# A helical minibinder against a Chloroflexota N-acetyltransferase

A tryptophan is the most distinctive residue of this site on an N-acetyltransferase from Chloroflexota. It sits on a strand, in a surface that also offers leucines, threonines and several charged side chains. The binder is a 64-residue miniprotein that meets this surface with its first helix.

Target sequence: MEEAGYFIRLAEPGDIELLKKSVKSTLASPEGKGSKKKFEDAIARNELLILERRDPRLPEPKVEAFIEWYTRVDGSVTIRDAGSIGDEFKPGAIKRLVRELIHLTRPTSVTVKVRADQTQWREVFEDLAGFEFTGQEYSRPHWRLIYVWTPEAERRATRRAQPRPAAGRGERRRPR

Starting binder: QSIAYTVLYLQIQTNIWERPLNHAPPGDKERRAYLEGVVKFLKKELKEAKKLKKKIDDLASGSQ

This is the structural model for those sequences.
């Protein structure tokens, strides 16, 4: 029996038309005004990931979601955009892409800015282990909440989710 | 962990390490040499991983 599954790959120029046509609302542009050049630039940098479902019984994979990021010289990552393909918001697909991005880039930190009026997007980052609200900023005409992931924050979140051993007290300190 | 994931990882890591190499201070020869070595290693590993992936993909697609 052939098996369907989810796969992650770098986006290619051929994905641009699908992304433009089928992405209605994104993290950076909830009103859906994506730019072909934005996708082209991210693809050229190898900083756009696709999550797709492959089913051997079907002729083509189904693209489910994307994430666009930028890695800075110091190893920090900024999530610049993300979105679900089609009309349905797919928070599970988005969360998986964020986790894989962290694994693939091994960043010193990840920063994402979420419009305050976008409850669905805020919940994504509030649900992800290691992302913490750190502040807000005004970027006309929107307020944006700033979430930052760090390895230390993820270790703390993972520890809270585990049963504690009888002697268990751990401490986490980032070396300076 | 599939060969496709390995290629993906190596592609992303190569891109990441090239950035500090392009921004390393001009006088820091030790840092530049280190970064050049890392990028060279990653590019070699990426090339080998892509060759292996192509062989596997060709077999899977019926290119017997």
């Amino acid at each position: 029996m052939e098996e369907a599954g989810y796969f992650i790959r770098l986006a290619e120029p051929g994905d641009i038309e699908l992304l433009k046509k089928s992405v209605k609302s994104t993290l950076a542009s909830p009103e859906g005004k994506g730019s072909k050049k934005k996708f082209e630039d991210a693809i050229a940098r190898n900083e756009l990931l696709i999550l797709e479902r492959r089913d051997p019984r079907l002729p083509e994979p189904k693209v489910e979601a994307f994430i666009e990021w930028y890695t800075r010289v110091d190893g920090s990552v900024t999530i610049r955009d993300a979105g679900s393909i089609g009309d349905e918001f797919k928070p599970g697909a988005i969360k998986r892409l964020v986790r894989e991005l962290i694994h693939l880039t091994r960043p010193t930190s990840v920063t994402v800015k979420v419009r305050a009026d976008q409850t669905q997007w805020r919940e994504v980052f509030e649900d992800l282990a290691g992302f913490e609200f750190t502040g807000q900023e005004y970027s006309r005409p929107h307020w944006r909440l700033i979430y930052v992931w760090t390895p230390e924050a993820e270790r703390r979140a993972t520890r809270r989710a585990q049963p504690r051993p009888a002697a268990g007290r751990g401490e986490r300190r980032r070396p300076r | 962990q599939s060969i496709a994931y390995t290629v993906l990882y190596l592609q992303i890591q190569t891109n990441i390490w090239e950035r500090p190499l392009n921004h390393a201070p001009p006088g820091d020869k030790e840092r530049r040499a280190y970064l050049e070595g890392v990028v060279k290693f990653l590019k070699k590993e990426l090339k080998e991983a892509k060759k292996l992936k192509k062989k596997i993909d060709d077999l899977a697609s019926g290119s017997q």

All structures and effects described here are computed, and none has been confirmed by experiment. Each step makes one change to the parent, the best design up to that point, and is judged against it.

## The helix over the target's leucines

The first step is Ile12Gln. In the parent, the binder's Ile12 nestles among the target's Leu10, Trp69, Leu104 and Thr105. The change is predicted to destabilize the complex severely. The variant has no reliable placement on the target, so its contacts cannot be read. The likely problem is that a polar amide gives up water to enter this largely hydrophobic spot and gets little in return.

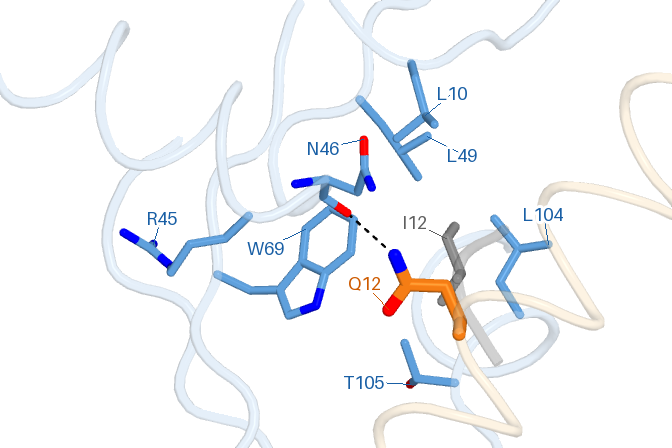
Ile12Gln near the target's Leu10, Trp69, Leu104 and Thr105, with the old side chain in gray, the new one in orange and target residues in blue. In every panel, a dashed line is a polar contact in that particular model; the text counts only contacts that most of the models share.

One turn earlier on the helix comes Leu8Phe. The binder's leucine touches Ile8, Arg9, Leu10, Leu49 and Leu104 of the target. A large destabilization is predicted, and again the binding mode is uncertain. Both side chains are hydrophobic, which points to size and shape: a broad, rigid ring probably cannot fit where the leucine does.

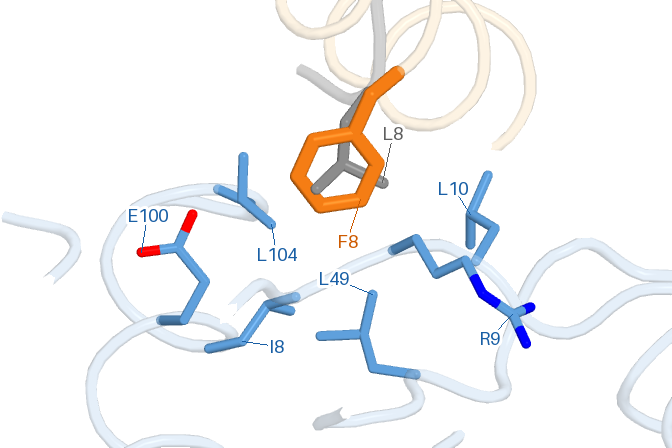
Leu8Phe beside the target's Ile8, Arg9, Leu10, Leu49 and Leu104.

Tyr5Leu replaces a binder tyrosine that hydrogen-bonds to the target's Glu100 and rests against both that residue and Leu104. This step is predicted to destabilize the complex. Leucine only grazes Leu104 and loses Glu100 altogether, and a new hydrogen bond from the binder's Gln13 to the backbone of the target's Thr105 does not compensate. The missing ring, the missing hydroxyl or both could be responsible.

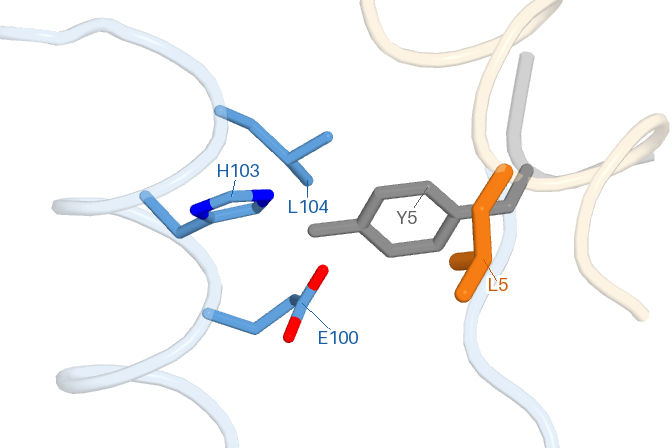
Tyr5Leu with the target's Glu100, His103 and Leu104.

Tyr5Phe keeps the ring that lies against the target's Leu104 and removes only the hydroxyl that bonds to Glu100. The complex is again predicted to be destabilized. Phenylalanine holds on to Leu104 but no longer engages Glu100. Since both replacements lose the glutamate, the hydroxyl's hydrogen bond looks like an important part of what tyrosine supplies.

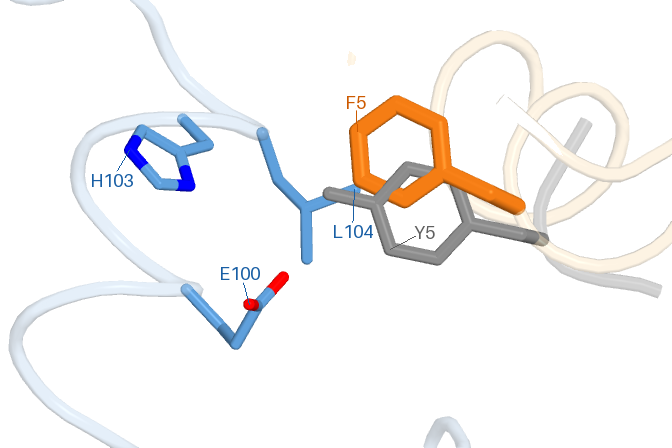
Tyr5Phe with the target's Glu100, His103 and Leu104.

Ile12Ser puts a small polar residue in place of the isoleucine that contacts the target's Leu10, Trp69, Leu104 and Thr105. The prediction is a strongly destabilized complex, with no trustworthy binding mode. Serine and glutamine differ considerably in length yet fare alike, which suggests that the position needs nonpolar bulk.

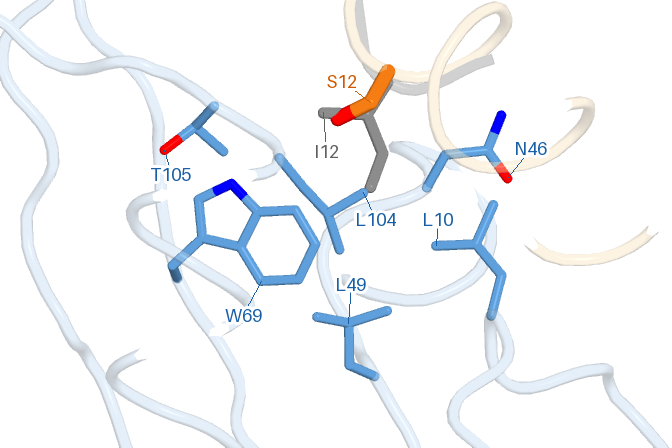
Ile12Ser, with the variant laid onto the earlier design's pose, among the target's Leu10, Trp69, Leu104 and Thr105.

## The flanks of the helix, toward Arg106 and Asn46

Tyr9Asn shortens a binder side chain that lies against the target's Leu104 and Arg106. It is predicted to destabilize the complex. Asparagine makes only glancing contact with either, and the binder's Ile12 loses its contact with the target's Leu10. New hydrogen bonds form from the binder's Gln13 to Arg106 and from its Asn15 to Glu47, but they apparently do not replace the surface that the ring covers.

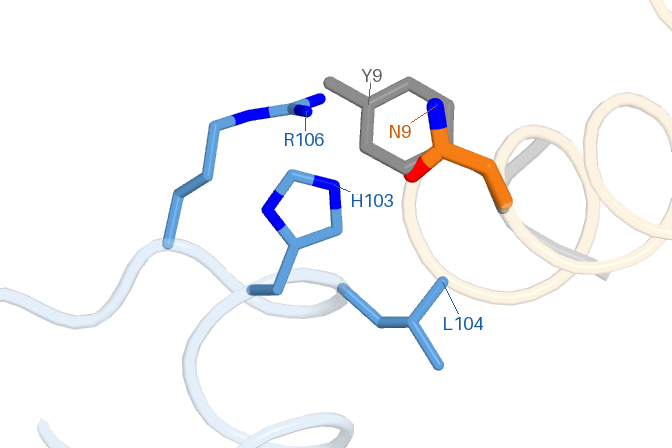
Tyr9Asn next to the target's His103, Leu104 and Arg106.

On the other flank, Asn15Arg changes a binder residue that just brushes the target's Arg45. Here the complex is predicted to be stabilized. The arginine hydrogen-bonds to the backbone of the target's Ala44 and lies along Asn46. Reach is the likely explanation: a long side chain can carry its hydrogen-bond donors to a carbonyl that asparagine does not touch, even with the positive Arg45 nearby. Arg15 is carried forward in the new parent.

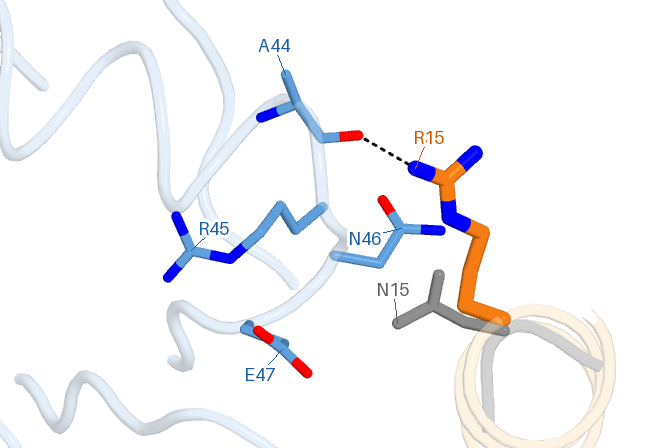
Asn15Arg with the target's Ala44, Arg45, Asn46 and Glu47.

Tyr9Val offers a small hydrophobic side chain in place of the ring that spans the target's Leu104 and Arg106. Destabilization is the predicted result. Valine scarcely reaches Leu104 and misses Arg106. Elsewhere, the binder's Arg15 gains a hydrogen bond to the Arg45 backbone but leaves Asn46, and its Leu8 parts from the target's Leu49. Like asparagine, valine seems too short for this position.

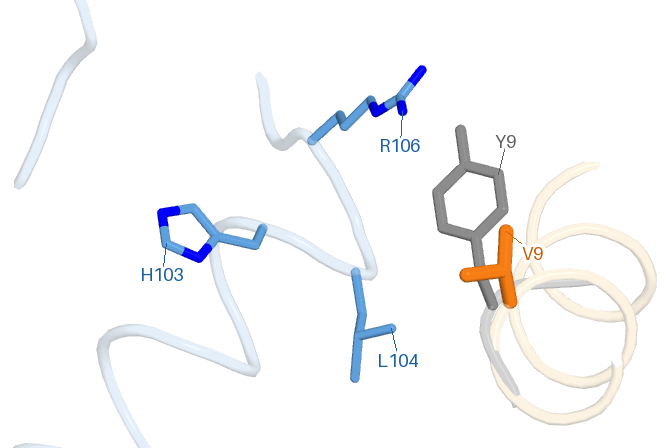
Tyr9Val next to the target's His103, Leu104 and Arg106.

The next step is Gln13Val. In the current parent, the binder's Gln13 hydrogen-bonds to the backbone of the target's Leu104 and Thr105. The change is predicted to destabilize the complex greatly. Valine has no side-chain polar group and makes only faint contact with Leu104. The binder's Leu8 and Ile16 also lose the target's Leu49 and Thr71, respectively, although its Tyr5 picks up a hydrogen bond and contact with His103. The glutamine's bonds may help hold the whole helix in position.

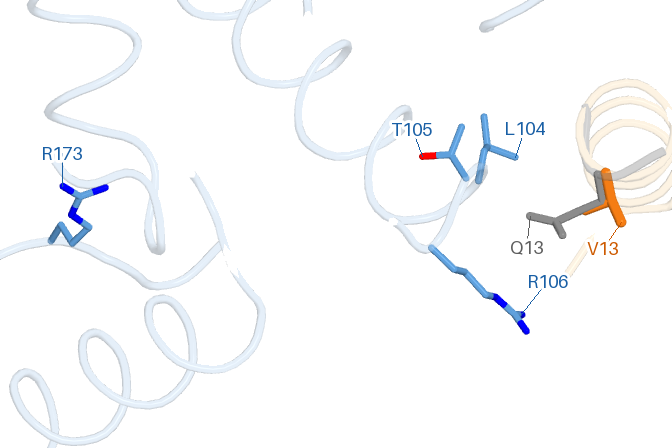
Gln13Val with the target's Leu104, Thr105, Arg106 and Arg173.

Gln13Leu exchanges the same backbone-bonding glutamine for a nonpolar residue closer to it in size. This, too, is predicted to cause a large destabilization. Leucine finds no lasting contact with the target. The binder's Leu8, Tyr9 and Arg15 lose Leu49, Arg106 and Asn46, respectively, while Arg15 gains a bond to the Arg45 backbone and Arg19 gains contact with Val73. Neither valine nor leucine can bond to the target's main chain through its side chain, so the amide is probably what matters.

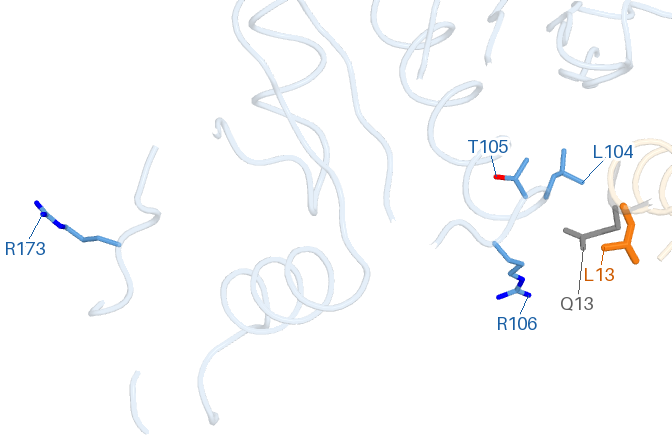
Gln13Leu with the target's Leu104, Thr105, Arg106 and Arg173.

With Tyr9His, a smaller aromatic ring replaces the tyrosine that touches the target's Leu104 and Arg106. The complex comes out destabilized in the prediction. Histidine keeps Leu104 but not Arg106. Asparagine, valine and histidine all weaken or lose the arginine contact, which suggests that tyrosine's full length is needed to serve both target residues.

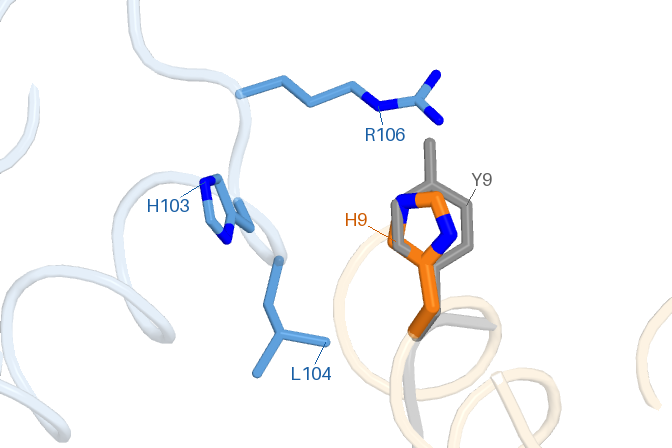
Tyr9His next to the target's His103, Leu104 and Arg106.

Gln11Ser trims a binder side chain that leans on the target's Leu10. The predicted stability of the complex is essentially unchanged. Serine only skims Leu10 and Asn46, and the binder's Leu8 loses the target's Leu49. The glutamine's contact therefore seems to contribute little, and losing Leu49 is not always costly. The parent keeps Gln11.

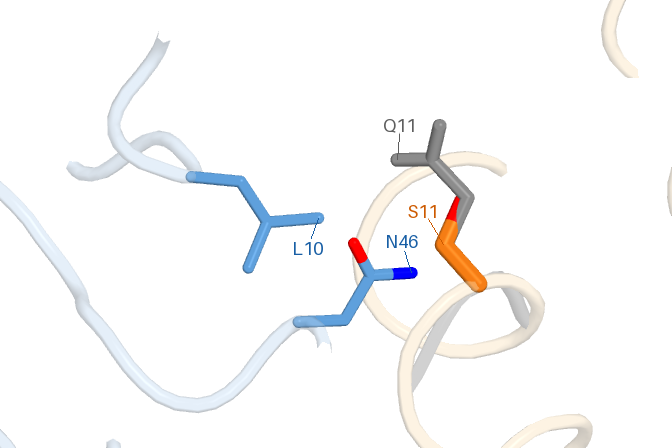
Gln11Ser beside the target's Leu10 and Asn46.

## The helix end and the Val73 loop

Pro20Arg falls near the end of the binder's first helix, where the proline makes slight contact with the target's Val73. This step is predicted to stabilize the complex. Arginine lies against Val73 and hydrogen-bonds to its backbone. The side chain plausibly does two jobs, with its aliphatic stem covering the valine and its tip reaching the carbonyl. Removing a proline from a helix may also help, though this step cannot separate the two effects. Arg20 joins Arg15 in the parent.

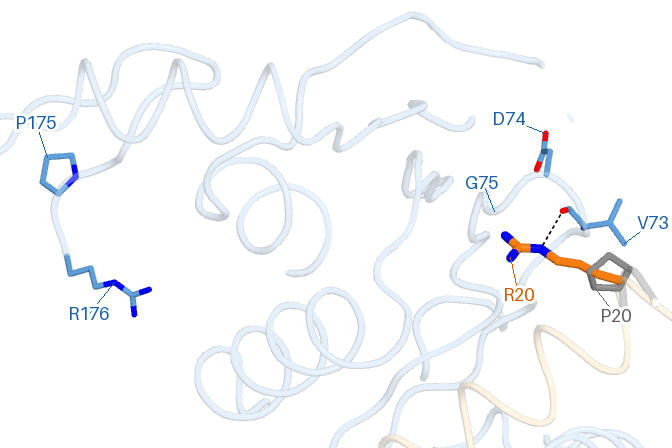
Pro20Arg with the target's Val73, Asp74 and Gly75.

## Around the binder's two helices and connecting loop

Gly37Lys lies in the binder's second helix, where the glycine has no consistent contact with the target. It is predicted to leave the stability of the complex about where it was. Lysine makes no contact either. It generally favors a helix more than glycine does, but no benefit shows at the interface, and the change is not kept.

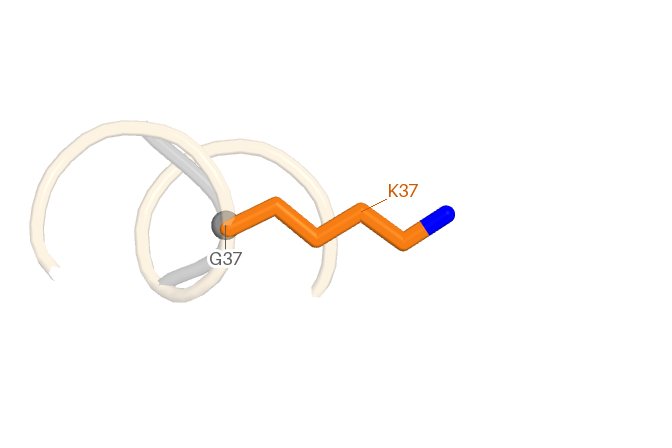
Gly37Lys, with no target residue close enough to be drawn.

Back in the first helix, Thr6Val changes a binder residue that does not engage the target, although its neighbor Tyr5 does. The predicted effect is neutral. Valine has much the same shape and is equally uninvolved, so there is presumably no partner to sense the loss of the hydroxyl. Thr6 stays.

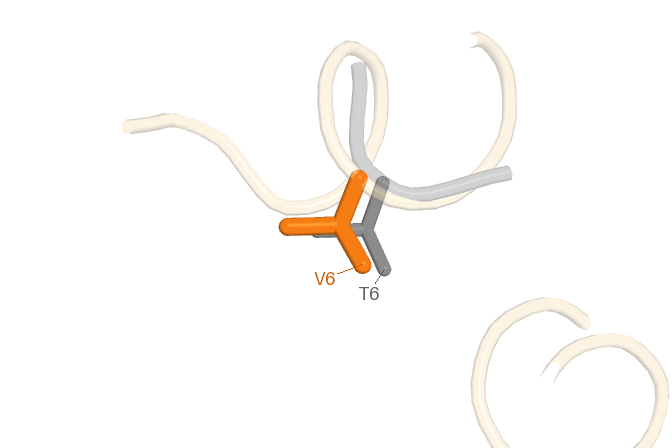
Thr6Val, with no target residue near enough to show.

Arg32Lys swaps one positive side chain for another in the binder's second helix, at a position without regular target contact. The complex is predicted to be neither stabilized nor destabilized. Lysine stays clear of the target as well. The binder's Ile12 gains contact with the target's Thr105, to no evident effect, and the parent retains Arg32.

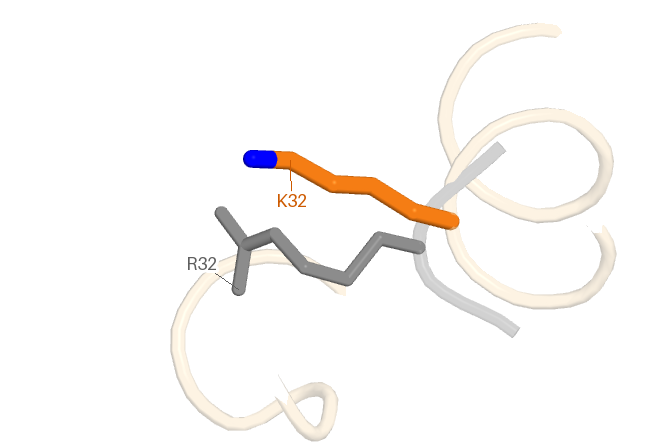
Arg32Lys, with no target residue within drawing range.

Ala24Val enlarges a residue in the binder's loop that makes no persistent contact with the target. No appreciable change in stability is predicted. Valine also finds no partner, which probably explains the result, and a new contact between the binder's Leu8 and the target's Arg9 makes no clear difference. The change is not carried forward.

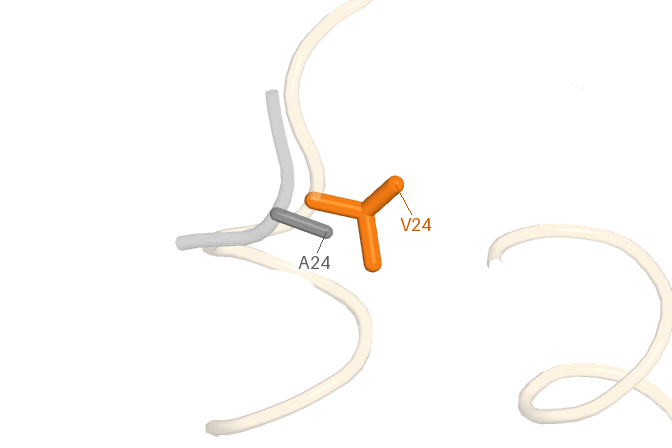
Ala24Val, with no target residue nearby to draw.

## The resulting complex

The best design of the run is the starting binder with Asn15Arg/Pro20Arg.

Final binder: QSIAYTVLYLQIQTRIWERRLNHAPPGDKERRAYLEGVVKFLKKELKEAKKLKKKIDDLASGSQ

Its complex is predicted to be far more stable than the starting one, and the interface is modelled with confidence. In this model the binder's Arg20 keeps its contact and backbone hydrogen bond with the target's Val73, and Tyr9 hydrogen-bonds to Arg106. The binder's Arg15 lies against Arg45 and Asn46 without the earlier bond to Ala44, so that particular bond is less certain than the arginine's reach to this flank.

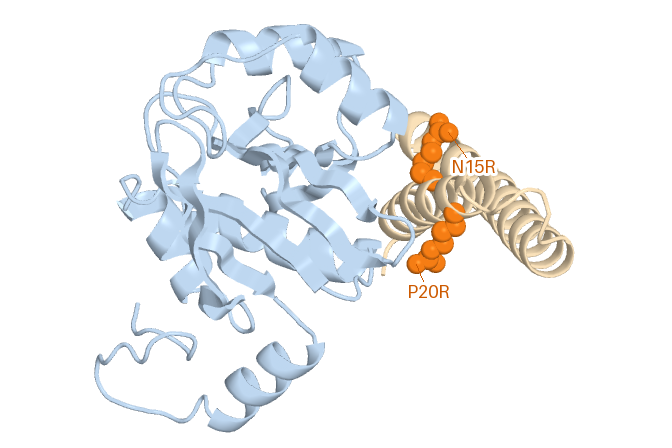
The whole final complex, with the target in pale blue, the binder in pale orange and the side chains that differ from the start as orange spheres.

## What this target wants from a binder

The predictions favor a helix with a closely fitted hydrophobic center: leucine at binder position 8 and isoleucine at 12, covering the target's Leu10, Leu49, Trp69 and Leu104. Around this center they favor side chains with both reach and polar tips. Tyrosine at 5 bonds to the target's Glu100, tyrosine at 9 spans Leu104 and Arg106, and glutamine at 13 bonds to the backbone at Leu104.

Further along the helix, they favor arginines at 15 and 20, which extend the interface to the target's Asn46 region and Val73. The binder's Ile16 against Thr71 and Thr105, Arg19 in a salt bridge with Glu47, and His23 against Val73 also belong to the modelled interface, but none is varied in this run. Position 11 tolerates serine, and the changes tried at 6, 24, 32 and 37 make little predicted difference.

The changes predicted to cost the most are a polar residue at 12, a bulky ring at 8 and a nonpolar replacement for the glutamine at 13. The predictions also argue against removing the hydroxyl at 5 or shortening the side chain at 9.